User: The target is the nucleoside-triphosphatase Calag_1190 from Caldisphaera: MGINEKLNKSSISITGRPGVGKTTYALLLVEKLKSFQCKVKGFITKEIREGNTRIGFTVKDLSNDKQVVLASKNIKSTIRVGSYYLNEESFSFIIDILKNLNDSDVIVIDEIGPMELKINGFDNLLKNIIGKKPYIITFYYKLKEIRPDIYNLLNKGEIIELNFENRNKYMEKIDQYAKMIKDASLCH

The starting design is a 64-residue minibinder: MTEELRAFAREYEEYDEDQRDDFVIYLQYMLEETGKEKYRAAFKLLGRLVMPDDPDGQRFVRNA

Predicted complex (target, then binder):
């Protein structure tokens, strides 16, 4: 088995419907990896809510905790995805993160989805990253339908299809998956 | 109304608010990538339910 195949086999992708807990699960793995002194780089996406209504998303750089708005119902831009307008300042923010992953032990991308896929160069950077380092990636639940080429790359590693019925099973596997990712990385 | 449109509407009705929002995003993506009429019709119908205050609610349906 080649090194790239071994790194993919020791990597985790997480998908599921909105609100199932994909980001929470990814962050639990990240916390375990940090407890192993692993250097984790990448980004996570968080929802912006007014009461019960989701009005947008922020993206946070895991290496420095800086964050920007990714999308919002309440901003003006030329790029609309559903009811949201994309904040073009987030494009360079995300691209710069993805260009500066070389000194990481583990890569985190939350989320590969329709908004991120609007960013020019995102998919090419992603294709150059997958298989070079262990990763934790969340992805949009219909990714296989909208981008089967990217889904097929992720499917070389383990895909967790998270739902209400299996969440407890996967919670019990956090330590096992975190150790698997640690063992495939250079972190000590 | 076609059976394909009815199938999309039935799927939409099974979703909660966030899932409906994300389903409209999916329809937009597939319309933009494929140009197929089934996605155009579904996005036109269901997008209005998600974006009722958009004065240009037709704008994304015409992207081809």
């Amino acid at each position: 088995m080649g090194i790239n195949e071994k790194l993919n086999k020791s990597s985790i992708s997480i998908t599921g419907r909105p609100g199932v807990g994909k980001t929470t699960y990814a962050l639990l793995l990240v916390e375990k990896l940090k407890s192993f002194q692993c250097k984790v780089k990448g980004f996570i996406t968080k929802e912006i809510r007014e009461g019960n209504t989701r009005i947008g998303f922020t993206v946070k750089d895991l290496s420095n905790d800086k964050q920007v708005v990714l999308a919002s119902k309440n901003i003006k831009s030329t790029i609309r995805v559903g009811s949201y307008y994309l904040n073009e300042e987030s494009f360079s923010f995300i691209i710069d993160i993805l260009k500066n992953l070389n000194d990481s032990d583990v890569i985190v991308i939350d989320e590969i989805g329709p908004m991120e896929l609007k960013i020019n160069g995102f998919d090419n950077l992603l294709k150059n990253i997958i298989g070079k380092k262990p990763y934790i990636i969340t992805f949009y639940y219909k990714l296989k339908e909208i981008r089967p080429d990217i889904y097929n790359l992720l499917n070389k590693g383990e895909i967790i299809e998270l739902n209400f019925e299996n969440r407890n099973k996967y919670m019990e596997k956090i330590d096992q998956y975190a150790k698997m990712i640690k063992d495939a990385s250079l972190c000590h | 109304m076609t059976e394909e449109l009815r199938a999309f509407a039935r799927e939409y009705e099974e979703y909660d608010e966030d899932q409906r929002d994300d389903f409209v995003i999916y329809l937009q993506y597939m319309l933009e990538e494929t140009g197929k009429e089934k996605y155009r019709a579904a996005f036109k119908l269901l997008g209005r339910l998600v974006m009722p205050d958009d004065p240009d609610g037709q704008r994304f349906v015409r992207n081809a």

Where does it sit?

Expert: Mainly through its second helix, it lies across the target's V81, Y84, P114 and I146, a nonpolar patch ringed by basic residues such as R17, R49, R54, R80, K118 and K142. The structures and changes in binding described here are all computed, not measured. Each variant is compared with the parent sequence, the best design so far.

User: What happens with D to E at position 22 and Q to L at position 28?

Expert: The binder's D22 pairs with target R54 and contacts P18 and Y140, while Q28 hydrogen-bonds to the backbone of target R80 and G82. The variant is expected to be a much weaker binder, and no reliable placement emerges. Leucine's side chain cannot form those hydrogen bonds, which may contribute.

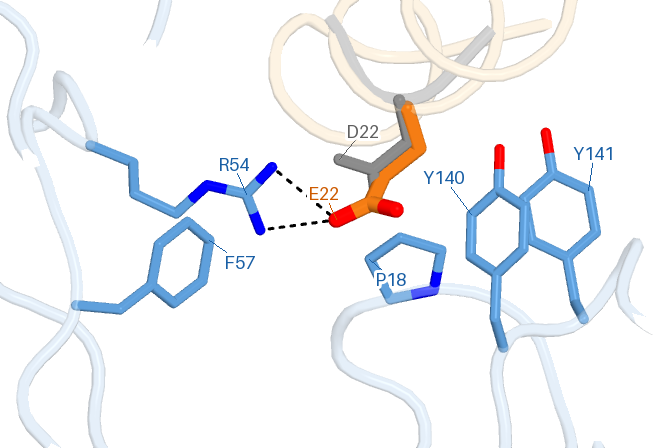
D to E at binder position 22 near target P18, R54 and Y140, with the old side chain gray, the new one orange and the target blue. In every panel, a dashed line is a polar contact in that particular model; some don't hold up in repeat predictions, and the text doesn't count them.

User: How about I to L at position 25, Q to V at 28 and E to D at 32?

Expert: I25 rests on target V81, Y84 and P114, Q28 bonds to the target backbone, and E32 pairs with target K118. The modelled interface deteriorates sharply. D32 keeps the salt bridge, but L25 loses P114 and V28 only grazes V81 and G82, so poorer packing and lost hydrogen bonds are both plausible causes.

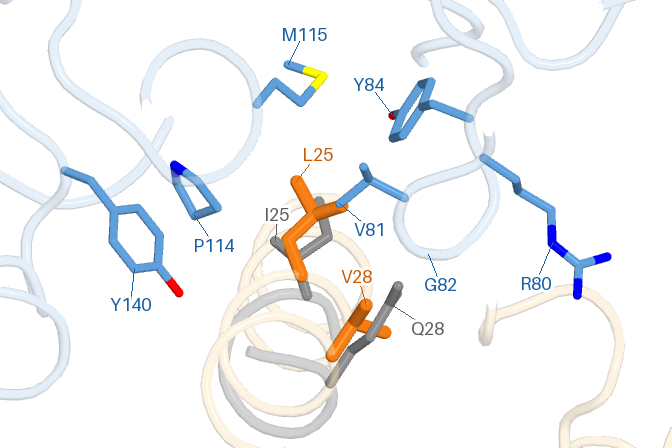
I to L at position 25 and Q to V at 28, near target R80, V81, G82, Y84 and P114.

User: And E to S at position 11 with D to E at 54?

Expert: E11 forms a salt bridge with target K142, and the binder's D54 just brushes target R80. This pair is expected to hurt. Neither new residue holds a contact, and the loss probably reflects short, neutral serine giving up the K142 pairing.

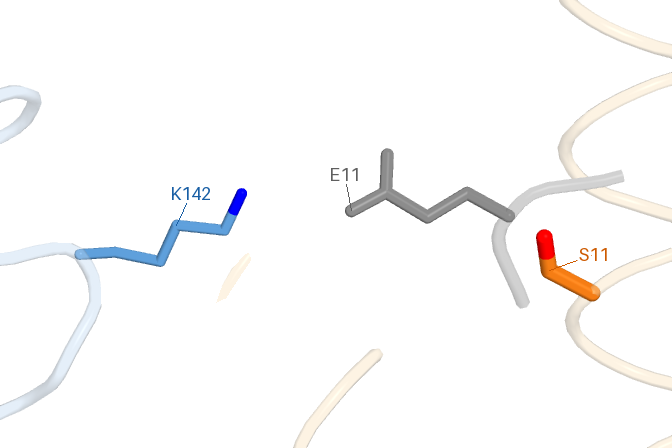
E to S at position 11, with target K142.

User: What about E to D at position 17 and Q to E at 19?

Expert: The binder's E17 skims target N52 and T53, and Q19 lies against target P18. The modelled interface improves, and this becomes the parent sequence. D17 makes no lasting contact, while E19 keeps P18 and adds a salt bridge to target R17. That charge pairing is the likely benefit, though the substitutions are not separated.

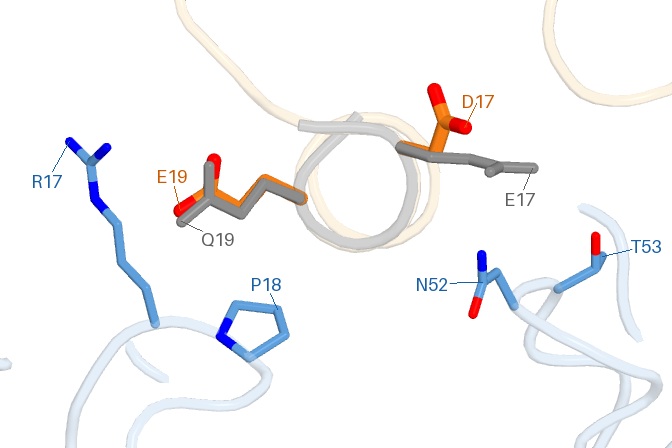
Q to E at position 19 and E to D at 17, near target R17, P18, N52 and T53.

User: Suppose E goes to D at position 11, D to E at 22 and Q to A at 28.

Expert: In the parent sequence, these engage the target's K142, its P18, R54 and Y140, and its R80 and G82 backbone, respectively. The combination is predicted to impair binding severely. E22 keeps the same partners, but D11 loses K142 and A28 loses the hydrogen bonds, suggesting that both side chains are too short.

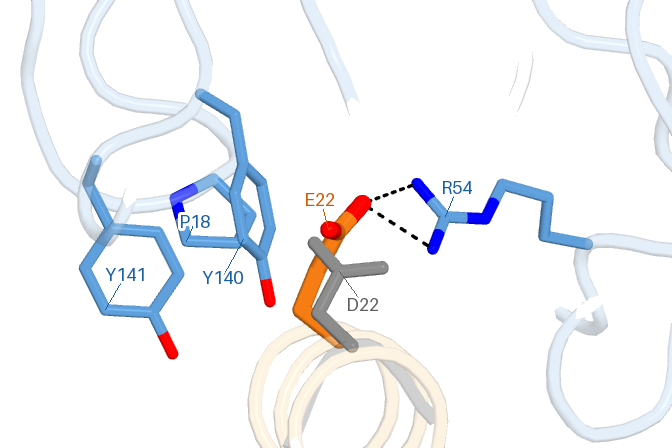
D to E at position 22, near target P18, R54 and Y140.

User: What of Y to W at position 15 and Y to H at 26?

Expert: Y15 leans on target R17. Y26 hydrogen-bonds to the backbone of target Y140 and nestles against K142, E145 and I146. A much weaker binder is expected. W15 makes only glancing contacts, and binder D22 loses Y140. H26 retains its neighbours, though its smaller ring may fill the space less well.

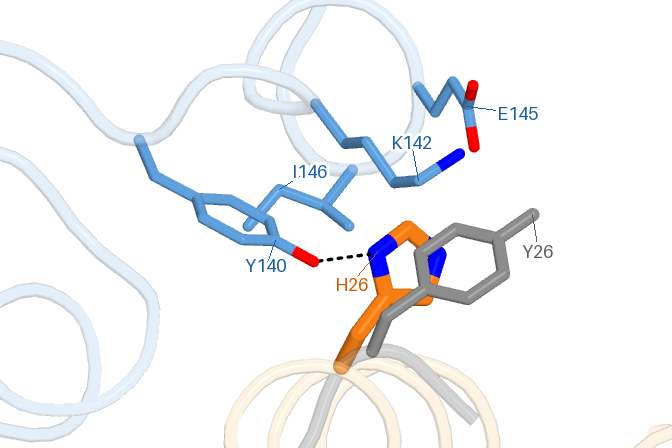
Y to H at position 26, among target Y140, K142, E145 and I146.

User: And E to M at position 11 with E to R at 19?

Expert: These glutamates pair with target K142 and R17, respectively. Replacing them is expected to hurt badly. Neither new residue engages the target, plausibly because methionine has no charge to attract K142 and arginine repels R17.

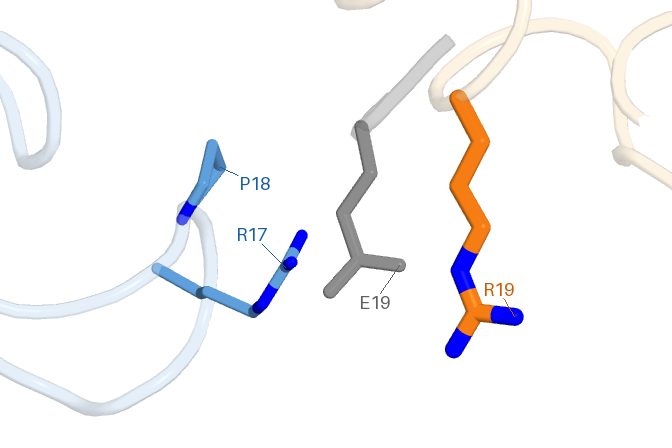
E to R at position 19, with target R17 and P18.

User: How do Y to W at position 29 and D to S at 54 fare?

Expert: Y29 covers target P114, L117, I146 and R147, and binder D54 now pairs with target R80. Predicted binding is essentially unchanged, so the parent sequence stays. W29 adds K118 and a hydrogen bond to the I146 backbone, while S54 loses the salt bridge. The effects may cancel, or both may be small.

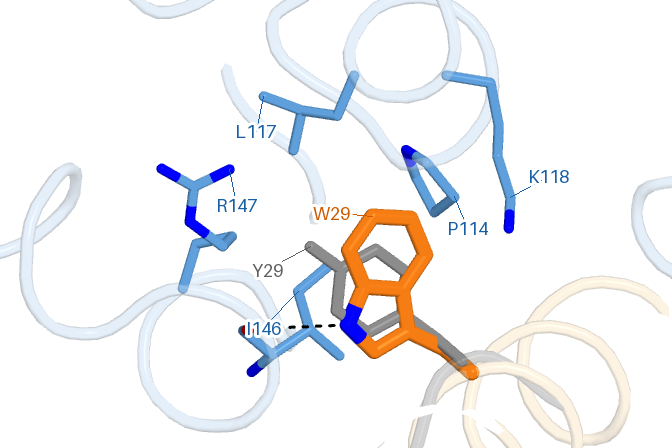
Y to W at position 29, against target P114, L117, K118, I146 and R147.

User: What about D to Y at position 18 and M to K at 30?

Expert: D18 pairs with target R49 and touches P18 and R54, close to the like-charged E47. M30 sits on target I146. Here the modelled interface deteriorates greatly. Y18 trades the salt bridge for a hydrogen bond, and K30 hardly reaches I146. Lysine probably suits that nonpolar spot poorly, though either substitution could be responsible.

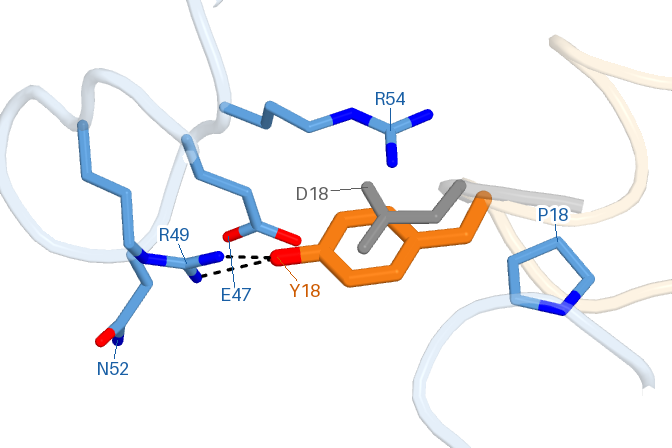
D to Y at position 18, near target P18, E47, R49 and R54.

User: Take D to E at position 18, I to V at 25 and Y to L at 29.

Expert: D18 pairs with target R49, I25 touches target V81, Y84 and P114, and Y29 spans target P114, L117, I146 and R147. These are predicted to impair binding. E18 keeps R49, V25 loses Y84, and L29 gains Y140 but loses L117 and R147. The binder's salt bridges to K142 and R17 also disappear, perhaps because smaller side chains seat the helix differently.

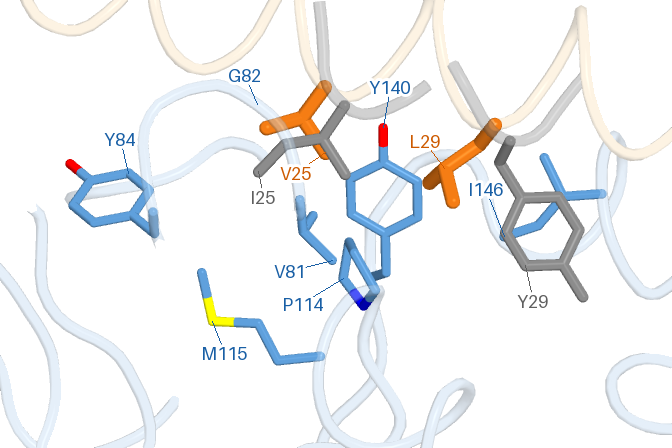
I to V at position 25 and Y to L at 29, near target V81, Y84, P114, Y140 and I146.

User: And E to R at position 32 with M to F at 51?

Expert: E32 pairs with target K118, and M51 lies along target R80, G82 and S83. This variant is expected to be a far weaker binder. F51 keeps those neighbours, but R32 puts a positive charge beside K118, so repulsion is the likelier explanation.

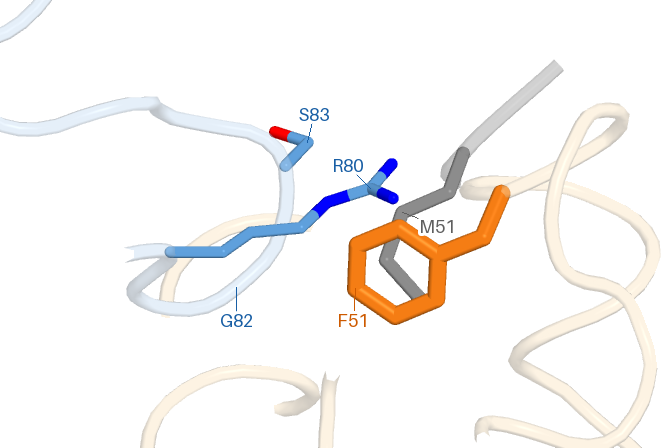
M to F at position 51, beside target R80, G82 and S83.

User: What follows from D to S at position 22, I to V at 25 and P to K at 52?

Expert: D22 contacts target P18, R54 and Y140, I25 contacts target V81, Y84 and P114, and binder P52 has no stable partner. Together the substitutions are expected to help greatly, giving a new parent sequence. S22 keeps only the hydrogen bond to the Y140 backbone, V25 keeps V81 and P114, and K52 stays unengaged. Binder D56 gains a salt bridge to target K76. These contacts do not readily explain so large a gain, and no single substitution can be credited.

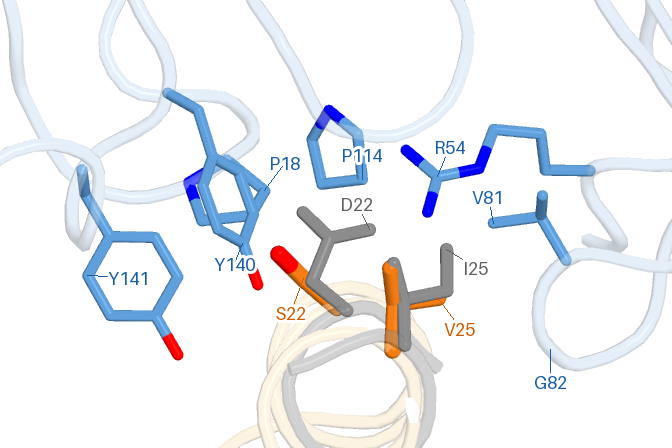
I to V at position 25 and D to S at 22, near target P18, R54, V81, P114 and Y140.

User: What about S to D at position 22, Q to L at 28 and M to Y at 51?

Expert: S22 bonds to the backbone of target Y140, Q28 to that of R80 and G82, and M51 touches target G82 and S83. The set is predicted to impair binding heavily. D22 regains target R54 as binder D21 loses it, L28 has no steady partner, and Y51 touches only G82. Losing glutamine's hydrogen bonds is again a plausible cause.

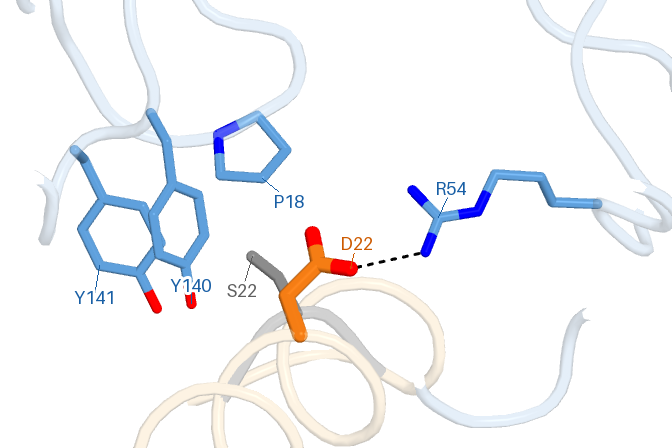
S to D at position 22, near target P18, R54 and Y140.

User: And D to Q at position 18, M to F at 30 and D to T at 54?

Expert: The binder's D18, M30 and D54 engage target R49, I146 and R80, respectively. A far weaker binder is expected, with no dependable docked arrangement. Removing two acids that face arginines may matter, but there are no trustworthy contacts to confirm it.

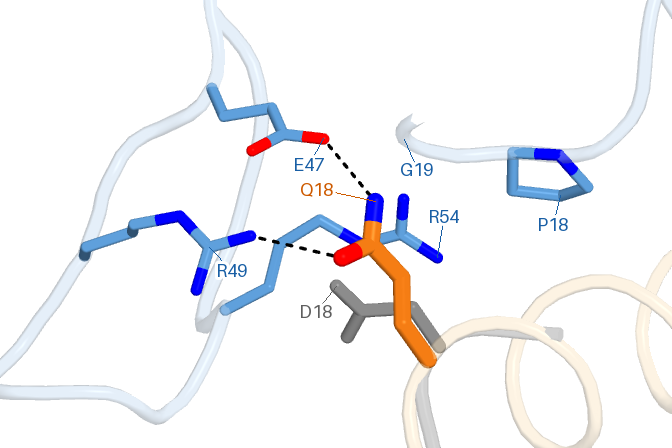
D to Q at position 18, near target E47, R49 and R54.

User: How about E to L at position 19 and Q to M at 28?

Expert: E19 pairs with target R17 and touches P18, while Q28 bonds to the backbone of target R80 and G82. The substitutions are expected to hurt severely, and the binder's position becomes uncertain. Presumably the nonpolar replacements cannot stand in for these polar anchors.

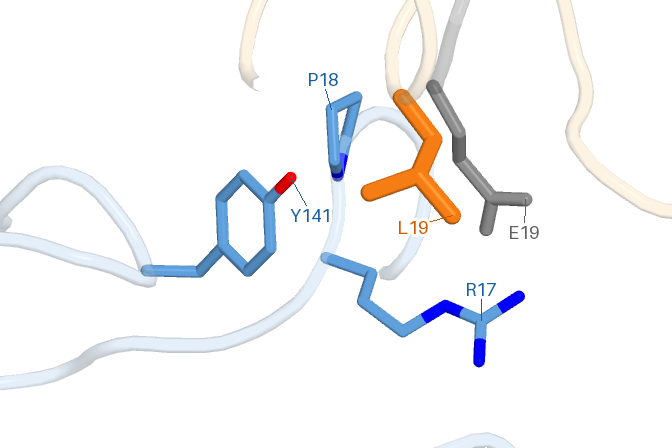
E to L at position 19, laid onto the earlier design's pose, with target R17, P18 and Y141.

User: Which design comes out best, and what does this target want?

Expert: The best carries D17, E19, S22, V25 and K52, has a confidently modelled interface, and is expected to be a much stronger binder than the start: MTEELRAFAREYEEYDDDERDSFVVYLQYMLEETGKEKYRAAFKLLGRLVMKDDPDGQRFVRNA

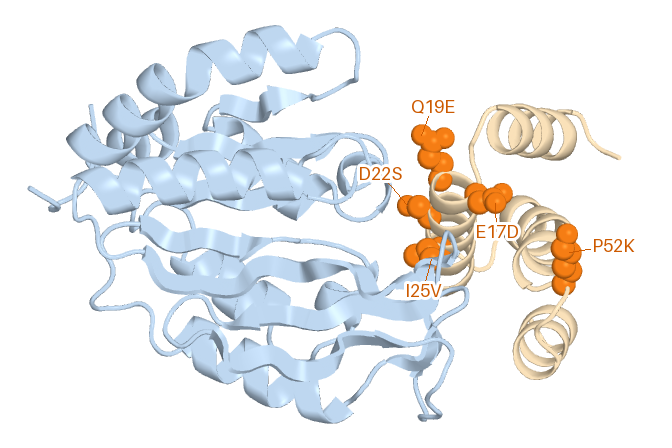
The final complex, with the target pale blue, the binder pale orange and the side chains that differ from the start as orange spheres.

The predictions favor a nonpolar centre with acidic edges. In the centre, that means binder V25 on target V81 and P114, Y26 and a large aromatic at position 29 around I146, and M30 against I146 too. Around it, binder E11, D18, E19, D21 and E32 meet target K142, R49, R17, R54 and K118, respectively, while D56 reaches K76.

For hydrogen bonds to the target backbone, they favor a small polar residue at binder position 22 and glutamine at 28. Every variant replacing Q28 is predicted to be much weaker, though each also changes something else. Since substitutions always come in groups, individual roles remain inferences, but the predictions argue against nonpolar residues at position 28, shortening or neutralizing E11, and positive charges at 19, 30 or 32.